Designing a nanobody against a Flavobacteriales N-acetyltransferase domain

A tyrosine on the target's first strand offered a broad aromatic face to an approaching nanobody, with loops and charged helices nearby. The target was an N-acetyltransferase domain-containing protein from Flavobacteriales. All structures and outcomes here were computed rather than measured, and real binding may differ.

Target sequence: MIYLRNLTIDDFDYLNSVENNKSFWKYSYQNKNYSKEDLIKFIYDSQLPLEQTNQIRFVICKTETDEPLGFIDLFEINFTKSQAGISILISNSENRSRGYGKLSVKKICEYARKELKIKNLYCNISIDNILSLNFFKSVGFKEISKNNNLYVSSIDNHQESIIQMKCI

Starting nanobody: QVQLQESGGGLVQPGGSLRLSCAASGFTLSKHPLNWYRQAPGEEREFVAFINDILDDTNYADSVKGRFTISRDNGKNTLYLQMNSLKPEDTAVYFCVAKLSPREASWGQGTQVTVSS

Here is the predicted structure of the unmutated complex.
């Protein structure tokens, strides 16, 4: 069983361990370690009013132990269009395939619908990220477009195609 | 000053019901994840029930699922545990807990529940 909670300054060590783990950078823009000051600023910015930032990061936690399992985010929240982007990271491979990701998506979809009145959730997944594509299909998202929005990964100078998926 | 005070414990026969209350002062209950824990004599504290602040989503220990219900009344700043179909193995001191931060929790003093014929 899991629950979602807001990111706080007490999460600094966990955030640092996840964000500066190069194994997660393959499908991101990250190309250097974040400083302590960068991560502290990120945590404080995450506590600003949602209507100003149009994003929120939740920490996924185990109910019985409060162990942090990862992050799940809403981003590019648009109240006028009733839509938002979603992303998820389960930080430890031993916790993957235990249904925590599916439960987290269910909870954030409920939060978006009930608390934010956001009806349309999407995700943008690199075409090479087969695991994430299959995951989002398994939780009810469908591919709706393929964007050849080429960005170069700073780690390996890779150009990537992005698949947009929506929960229907 | 942050404080939690449990009440509603007592002696009850097997199959009976009790409703525990936990009144909070010095903070707003609805802004925090909330728990009930219990501790039987000679045992470690064990998880009983959970309610989240972000959603009203709940989790229960398998031993109480379907018999116990966690809830809160935000107007009274009070957490509840409705305990039905009580068994002798539910005998314990029951504690309410508010998770104020990832590293800080406030615990009540506990209320005794005794299930005995």
């Amino acid at each position: 069983m899991i629950y979602l909670r807001n990111l706080t300054i007490d999460d600094f060590d966990y955030l640092n361990s996840v964000e500066n783990n190069k194994s997660f950078w393959k499908y991101s823009y990250q190309n250097k370690n974040y400083s302590k000051e960068d991560l502290i600023k990120f945590i404080y910015d995450s506590q600003l009013p949602l209507e100003q930032t149009n994003q929120i990061r939740f920490v996924i936690c185990k109910t019985e132990t409060d162990e942090p399992l990862g992050f799940i985010d809403l981003f590019e929240i648009n109240f006028t269009k009733s839509q938002a982007g979603i992303s998820i990271l389960i930080s430890n491979s031993e916790n993957r395939s235990r249904g925590y990701g599916k439960l987290s998506v269910k909870k954030i979809c409920e939060y978006a619908r009930k608390e934010l009145k956001i009806k349309n959730l999407y995700c943008n997944i690199s075409i090479d990220n087969i695991l994430s594509l299959n995951f989002f299909k398994s939780v009810g998202f469908k591919e709706i477009s393929k964007n050849n929005n080429l960005y170069v990964s700073s780690i390996d100078n890779h150009q990537e195609s992005i698949i947009q998926m929506k929960c229907i | 000053q942050v404080q939690l005070q449990e009440s509603g414990g007592g002696l009850v026969q097997p199959g009976g019901s009790l409703r525990l209350s936990c009144a909070a002062s010095g903070f707003t209950l609805s802004k925090h994840p909330l728990n009930w824990y219990r501790q039987a004599p000679g045992e470690e504290r064990e998880f009983v029930a959970f309610i989240n602040d972000i959603l009203d989503d709940t989790n229960y220990a398998d031993s109480v699922k379907g018999r116990f219900t966690i809830s809160r009344d935000n107007g009274k700043n009070t957490l509840y545990l409705q305990m039905n179909s009580l068994k002798p193995e539910d005998t314990a001191v029951y504690f309410c807990v508010a998770k104020l931060s990832p590293r800080e929790a406030s615990w009540g003093q506990g209320t005794q529940v005794t299930v005995s014929s």

Substitutions were always made in the binder, and the contact partners named for them belong to the target.

Trial 1 was N52L/I54L/N59H, all in CDR2. N52 had rested on the target's Y3 and hydrogen-bonded to the L4 backbone, I54 had touched R5, F58 and Y111, and N59 had met M1 and hydrogen-bonded to T63. The combination was predicted to destabilize the complex greatly, leaving no reliable binding pose. Leucine's side chain cannot hydrogen-bond, which may have contributed.

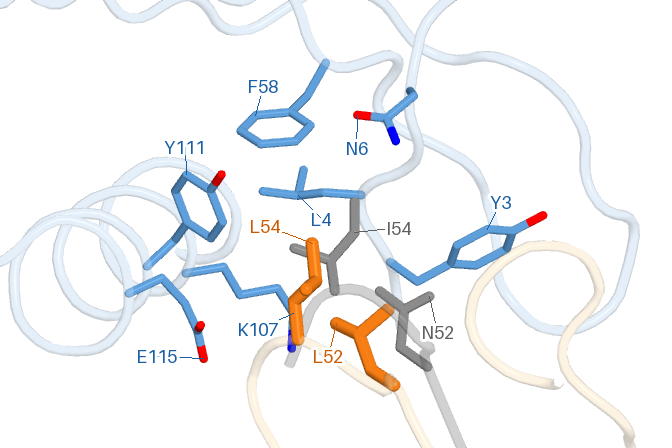
I54L and N52L, overlaid on the earlier pose near target Y3, L4 and F58, with old side chains gray, new ones orange and target residues blue. The close-ups each come from a single predicted structure, whose polar contacts are dashed; the text counts only contacts that most of the models share.

Trial 2, N59S/S101F, changed the asparagine beside the target's T63 and a CDR3 serine that hydrogen-bonded to D10. Predicted binding was severely impaired, and the nanobody's placement became uncertain. Serine may have been too short to reach T63, while phenylalanine offered D10 no hydrogen bond donor.

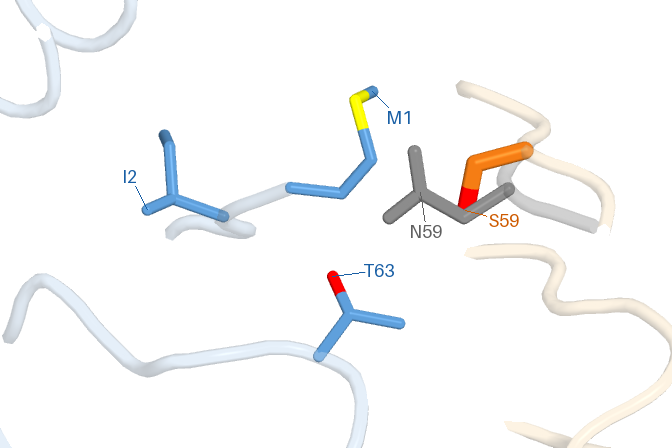
N59S beside target M1, I2 and T63.

Trial 3 introduced L55P/K99R/S101T. L55 had leaned on the target's helical K107, E110 and Y111, K99 in CDR3 had formed a salt bridge with D66, and S101 had bonded to D10. The complex was predicted to be strongly destabilized. No new contacts could be trusted, though proline could have distorted CDR2.

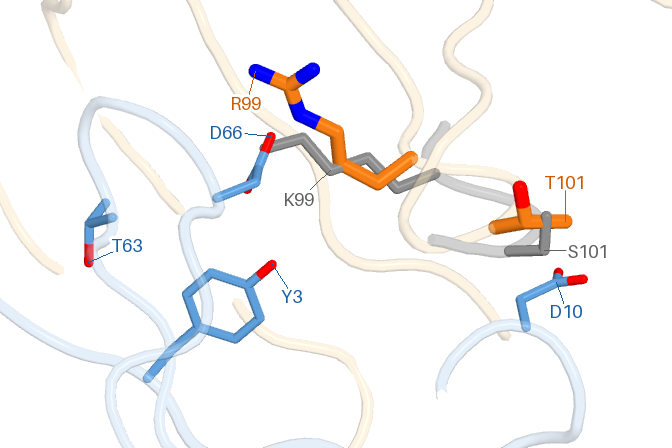
K99R and S101T with target D66 and D10.

In trial 4, I54R/K99Y/S101Y replaced residues facing the target's R5, D66 and D10, respectively. This was predicted to impair binding greatly, and no clear arrangement emerged. Arginine plausibly met repulsion from R5, and tyrosine could not supply the positive charge that D66 had paired with.

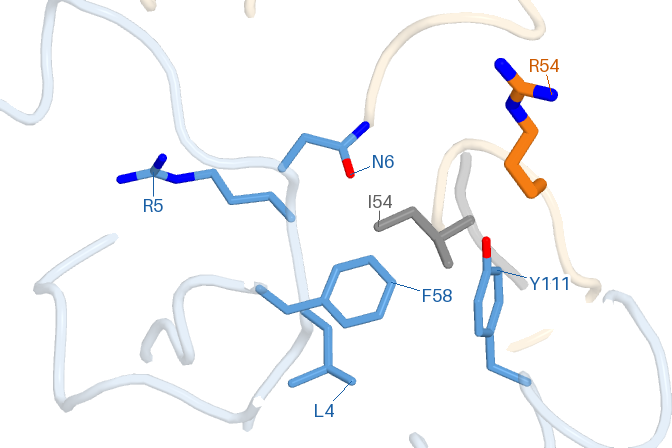
I54R, overlaid on the earlier pose near target R5, F58 and Y111.

Trial 5, P33Y/N59V, altered a CDR1 proline lying against the target's Y3 and the asparagine bonded to T63. A large destabilization was predicted, without a dependable structure. Valine gave up a polar side chain, and tyrosine may have crowded the space around Y3.

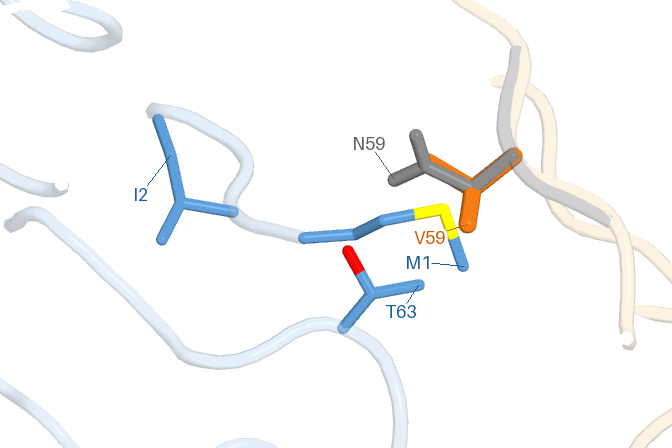
N59V, overlaid on the earlier pose beside target M1, I2 and T63.

Trial 6 tested F50L/D57Y/K99R. In CDR2, F50 had covered the target's Y3 and T63 and D57 had formed a salt bridge with K107, while K99 had paired with D66. The substitutions were predicted to impair binding severely. The pose was unresolved, but losing both an aromatic contact and a charge pair was a plausible cause.

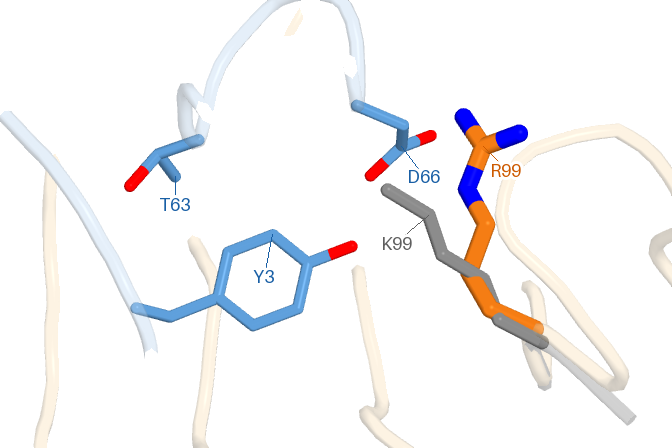
K99R, overlaid on the earlier pose near target Y3, T63 and D66.

Trial 7, F50L/N59Q/P102Y, changed two residues touching the target's T63, plus a CDR3 proline nestled against R5 and D10. It was predicted to destabilize the complex, and its contacts were uncertain. Leucine may have covered Y3 less well, or the loop may have needed proline's rigidity.

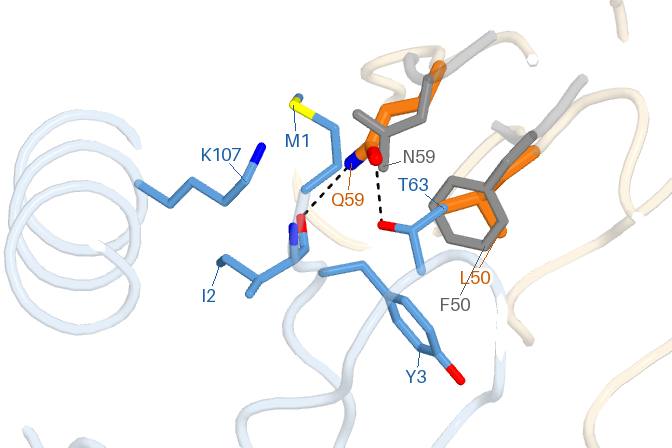
N59Q and F50L with target M1, Y3 and T63.

Trial 8 revisited those positions and partners with F50Q/N59Q/P102F. Binding was predicted to be greatly impaired, again with no trustworthy placement. A polar glutamine was probably a poor stand-in for the ring against the target's Y3, although the other substitutions could have shared the blame.

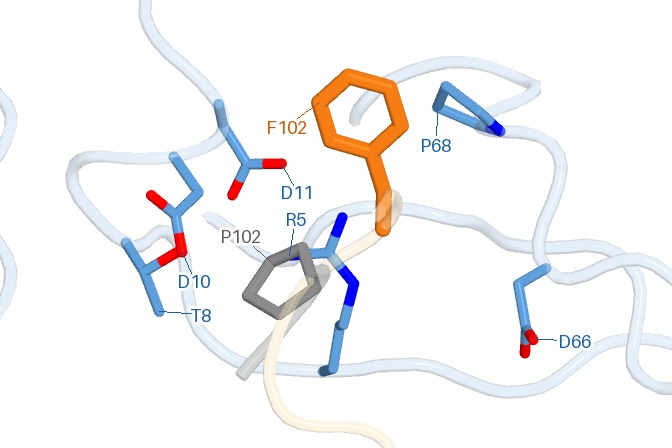
P102F near target R5, T8 and D10.

Trial 9 was D56N/S101T/R103K. D56 had lacked a consistent partner, while S101 and R103 both met the target's D10. The set was predicted to improve binding and replaced the starting design as the running best. T101 kept the hydrogen bond, K103 still touched D10, and N56 remained unengaged. A hydroxyl and a positive charge suit an acidic patch, but these unchanged contacts did not explain the gain.

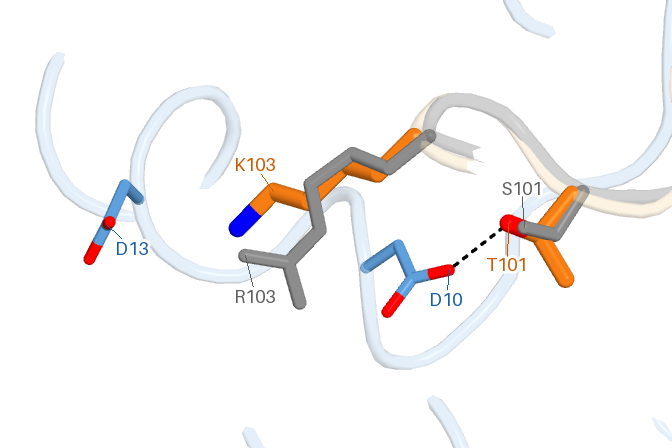
R103K and S101T beside target D10 and D13.

Trial 10 applied F50W/L55H/N59M to that design, at residues contacting the target's Y3, Y111 and T63, respectively. The prediction was a strongly destabilized complex of uncertain geometry. Tryptophan may have been too bulky, histidine too polar, or methionine unable to replace the bond to T63.

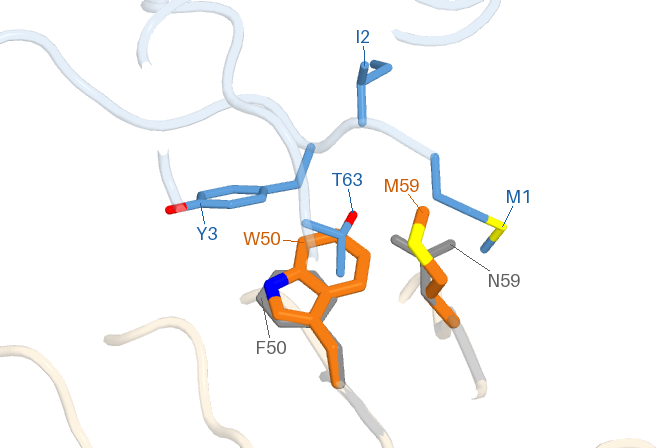
F50W and N59M, overlaid on the earlier pose near target M1, Y3 and T63.

Trial 11, N52Q/N59Q, lengthened the amides bonded to the target's L4 backbone and T63. The pair was predicted to stabilize the complex and was carried forward. Q52 kept its L4 bond but left Y3, and the binder's I54 lost contact with Y111. Q59 retained M1 and T63 while adding a hydrogen bond to the I2 backbone. That extra reach probably helped, suggesting that N59Q's companions had caused the losses in trials 7 and 8.

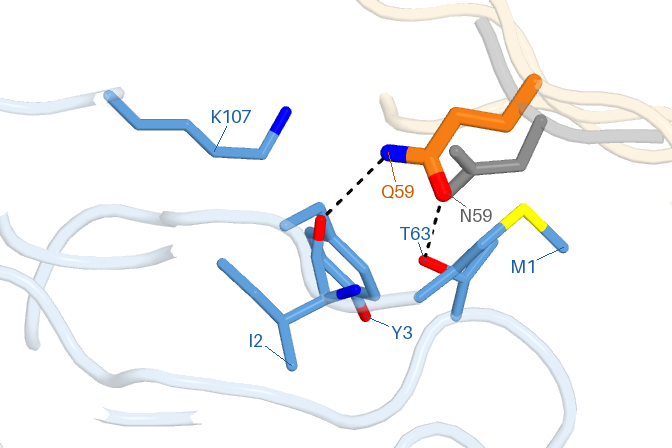
N59Q with target M1, I2 and T63.

In trial 12, N35D/Q52K/D57N changed a CDR1 residue grazing the target's T63, the glutamine bonded to L4 and the aspartate paired with K107. It was predicted to impair binding severely, and yielded no reliable contacts. Neutralizing D57 removed the charge for a salt bridge, and D35 may have been repelled by the target's acidic loop around D66.

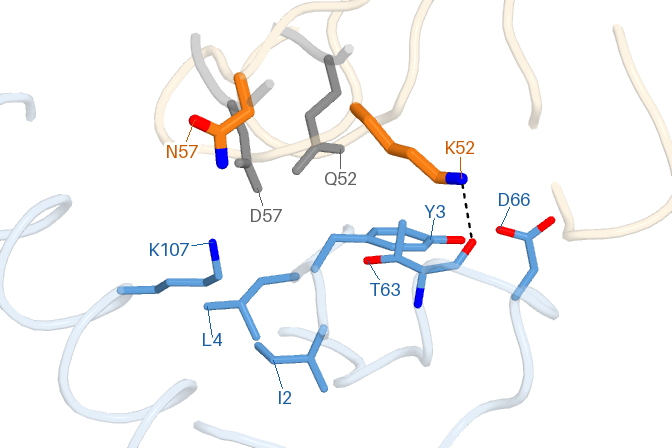
Q52K and D57N near target Y3, L4 and K107.

Trial 13, L55W/D57Q, replaced two residues facing the target's K107 helix. The complex was predicted to be greatly destabilized, with the binder's position in doubt. An oversized ring, the missing negative charge, or both could have been responsible.

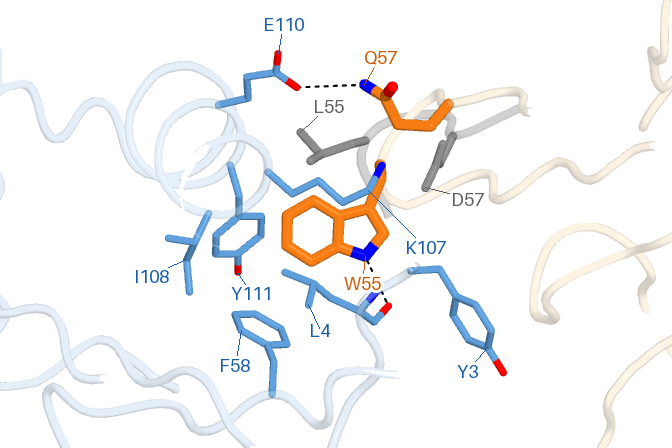
L55W and D57Q with target F58, K107 and Y111.

Trial 14 combined F50I/Q52F/K99R, where the old residues had engaged the target's Y3, L4 and D66. Severely impaired binding was predicted, and the interface could not be placed with confidence. Phenylalanine could not reproduce glutamine's bond to the target backbone, and isoleucine may have fitted poorly against Y3.

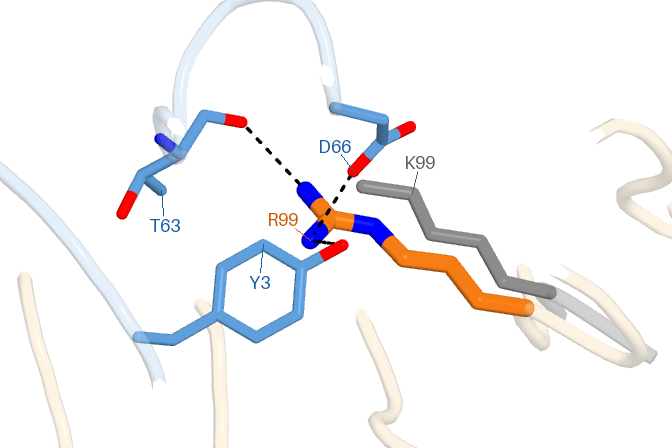
K99R near target Y3, T63 and D66.

Trial 15 was F50R/T101S/K103R. F50 had lain against the target's Y3 and T63, T101 by now simply rested on D10, and K103 brushed D10 and D13. This was predicted to destabilize the complex greatly, giving no dependable pose. Two substitutions merely restored starting residues, so the charge replacing F50 was the likelier culprit.

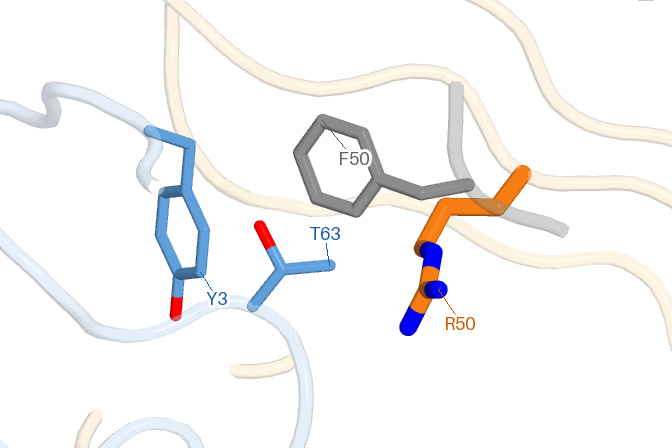
F50R beside target Y3 and T63.

Trial 16 introduced P33K/L55I/P102I. P33 had only skimmed the target's Y3, L55 had met K107, E110 and Y111, and P102 had touched R5 and D10. The set was predicted to impair binding greatly. Yet K33 contacted Y3, bonded to the T63 backbone and formed a salt bridge with D66. I55 touched L4, F58 and Y111, and I102 kept only D10. Losing two rigid prolines, or the contacts with R5 and K107, may have outweighed the new bonds.

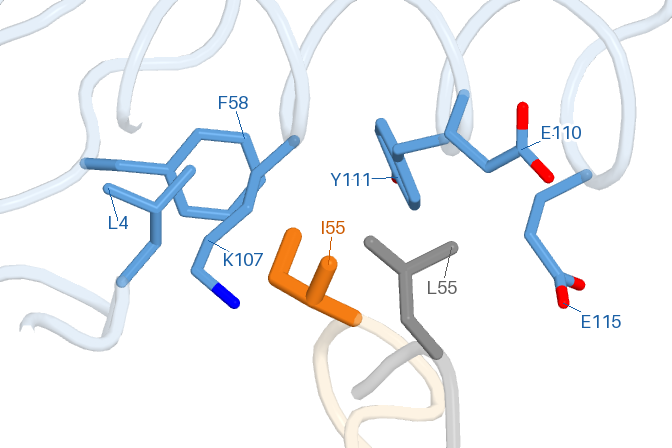
L55I among target L4, F58, K107 and Y111.

Trial 17 tested N35K/L55M/K99G. N35 had scarcely reached the target's T63, L55 had lain along the K107 helix, and K99 had paired with D66. The complex was predicted to be stabilized, and this became the running best. G99 made no lasting contact, but K35 took over the D66 salt bridge and bonded to the T63 backbone. M55 kept K107 and Y111, left E110 and reached L4 and F58. The relocated charge and methionine's flexible, nonpolar chain may both have helped.

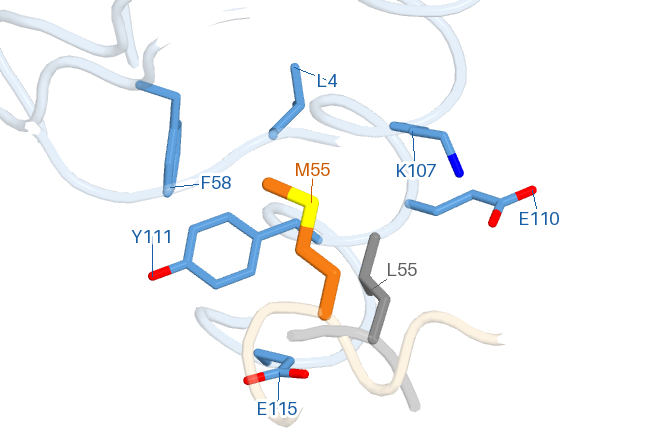
L55M among target L4, F58, K107 and Y111.

Trial 18, Q52V/N56K/T101N, changed the glutamine bonded to the target's L4, an asparagine grazing E115 and the threonine against D10. It was predicted to impair binding. K56 gained a salt bridge with E115 and N101 stayed on D10, while the binder's K35 and I54 picked up the E64 backbone and F58, respectively. V52, however, hardly reached L4, and its lost hydrogen bond probably cost more than those additions returned.

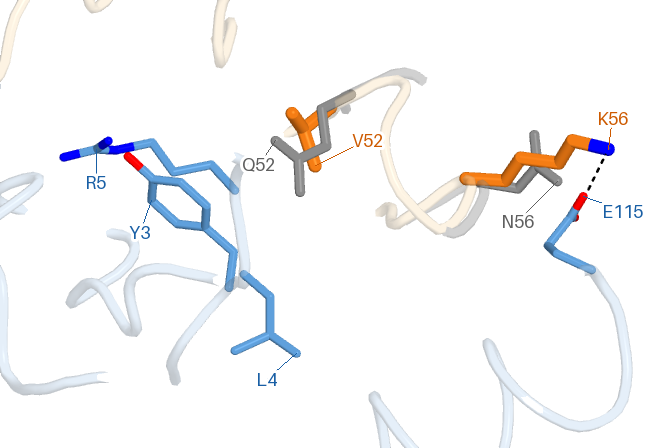
Q52V and N56K near target L4 and E115.

The best design came from trial 17 and carried N35K/N52Q/L55M/D56N/N59Q/K99G/S101T/R103K. Together these were predicted to improve binding greatly over the start, with a confidently modelled interface.

Final nanobody: QVQLQESGGGLVQPGGSLRLSCAASGFTLSKHPLKWYRQAPGEEREFVAFIQDIMNDTQYADSVKGRFTISRDNGKNTLYLQMNSLKPEDTAVYFCVAGLTPKEASWGQGTQVTVSS

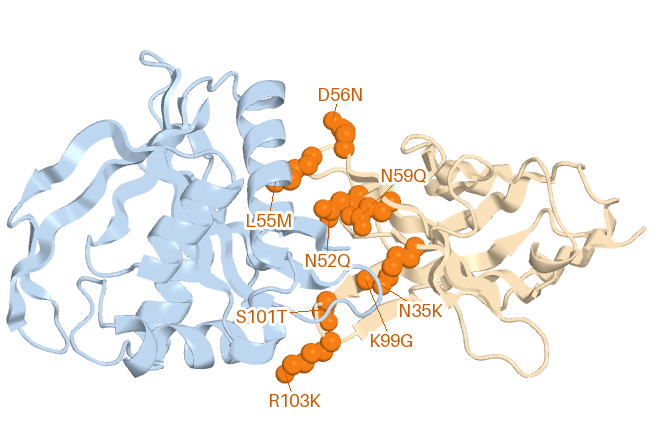
The final complex, with the target pale blue, the binder pale orange and side chains differing from the start as orange spheres.

The predictions favored a binder that combined hydrogen bonds to the target's backbone with nonpolar packing. Glutamines at binder positions 52 and 59 reached the backbone of L4 and I2. The binder's F50 and P33 covered the target's Y3, I54 and P102 lay against R5, and a flexible methionine at 55 spanned L4, F58, K107 and Y111. Framework residues Y37 and F47 engaged the target loop around E64.

Complementary charges surrounded these contacts: binder K35 with target D66, D57 with K107, and K103 with D13, alongside a small hydroxyl-bearing T101 against D10. The lysine facing D66 could evidently move from position 99 to 35.

The predictions disfavored every combination that replaced the binder's F50, I54, P33 or P102, neutralized D57, removed the amide at 52 or 59, or put an aromatic ring at 55 or 101. Because substitutions always came in groups, these remained patterns rather than isolated effects. New salt bridges did not guarantee better predicted binding when existing contacts were given up alongside them.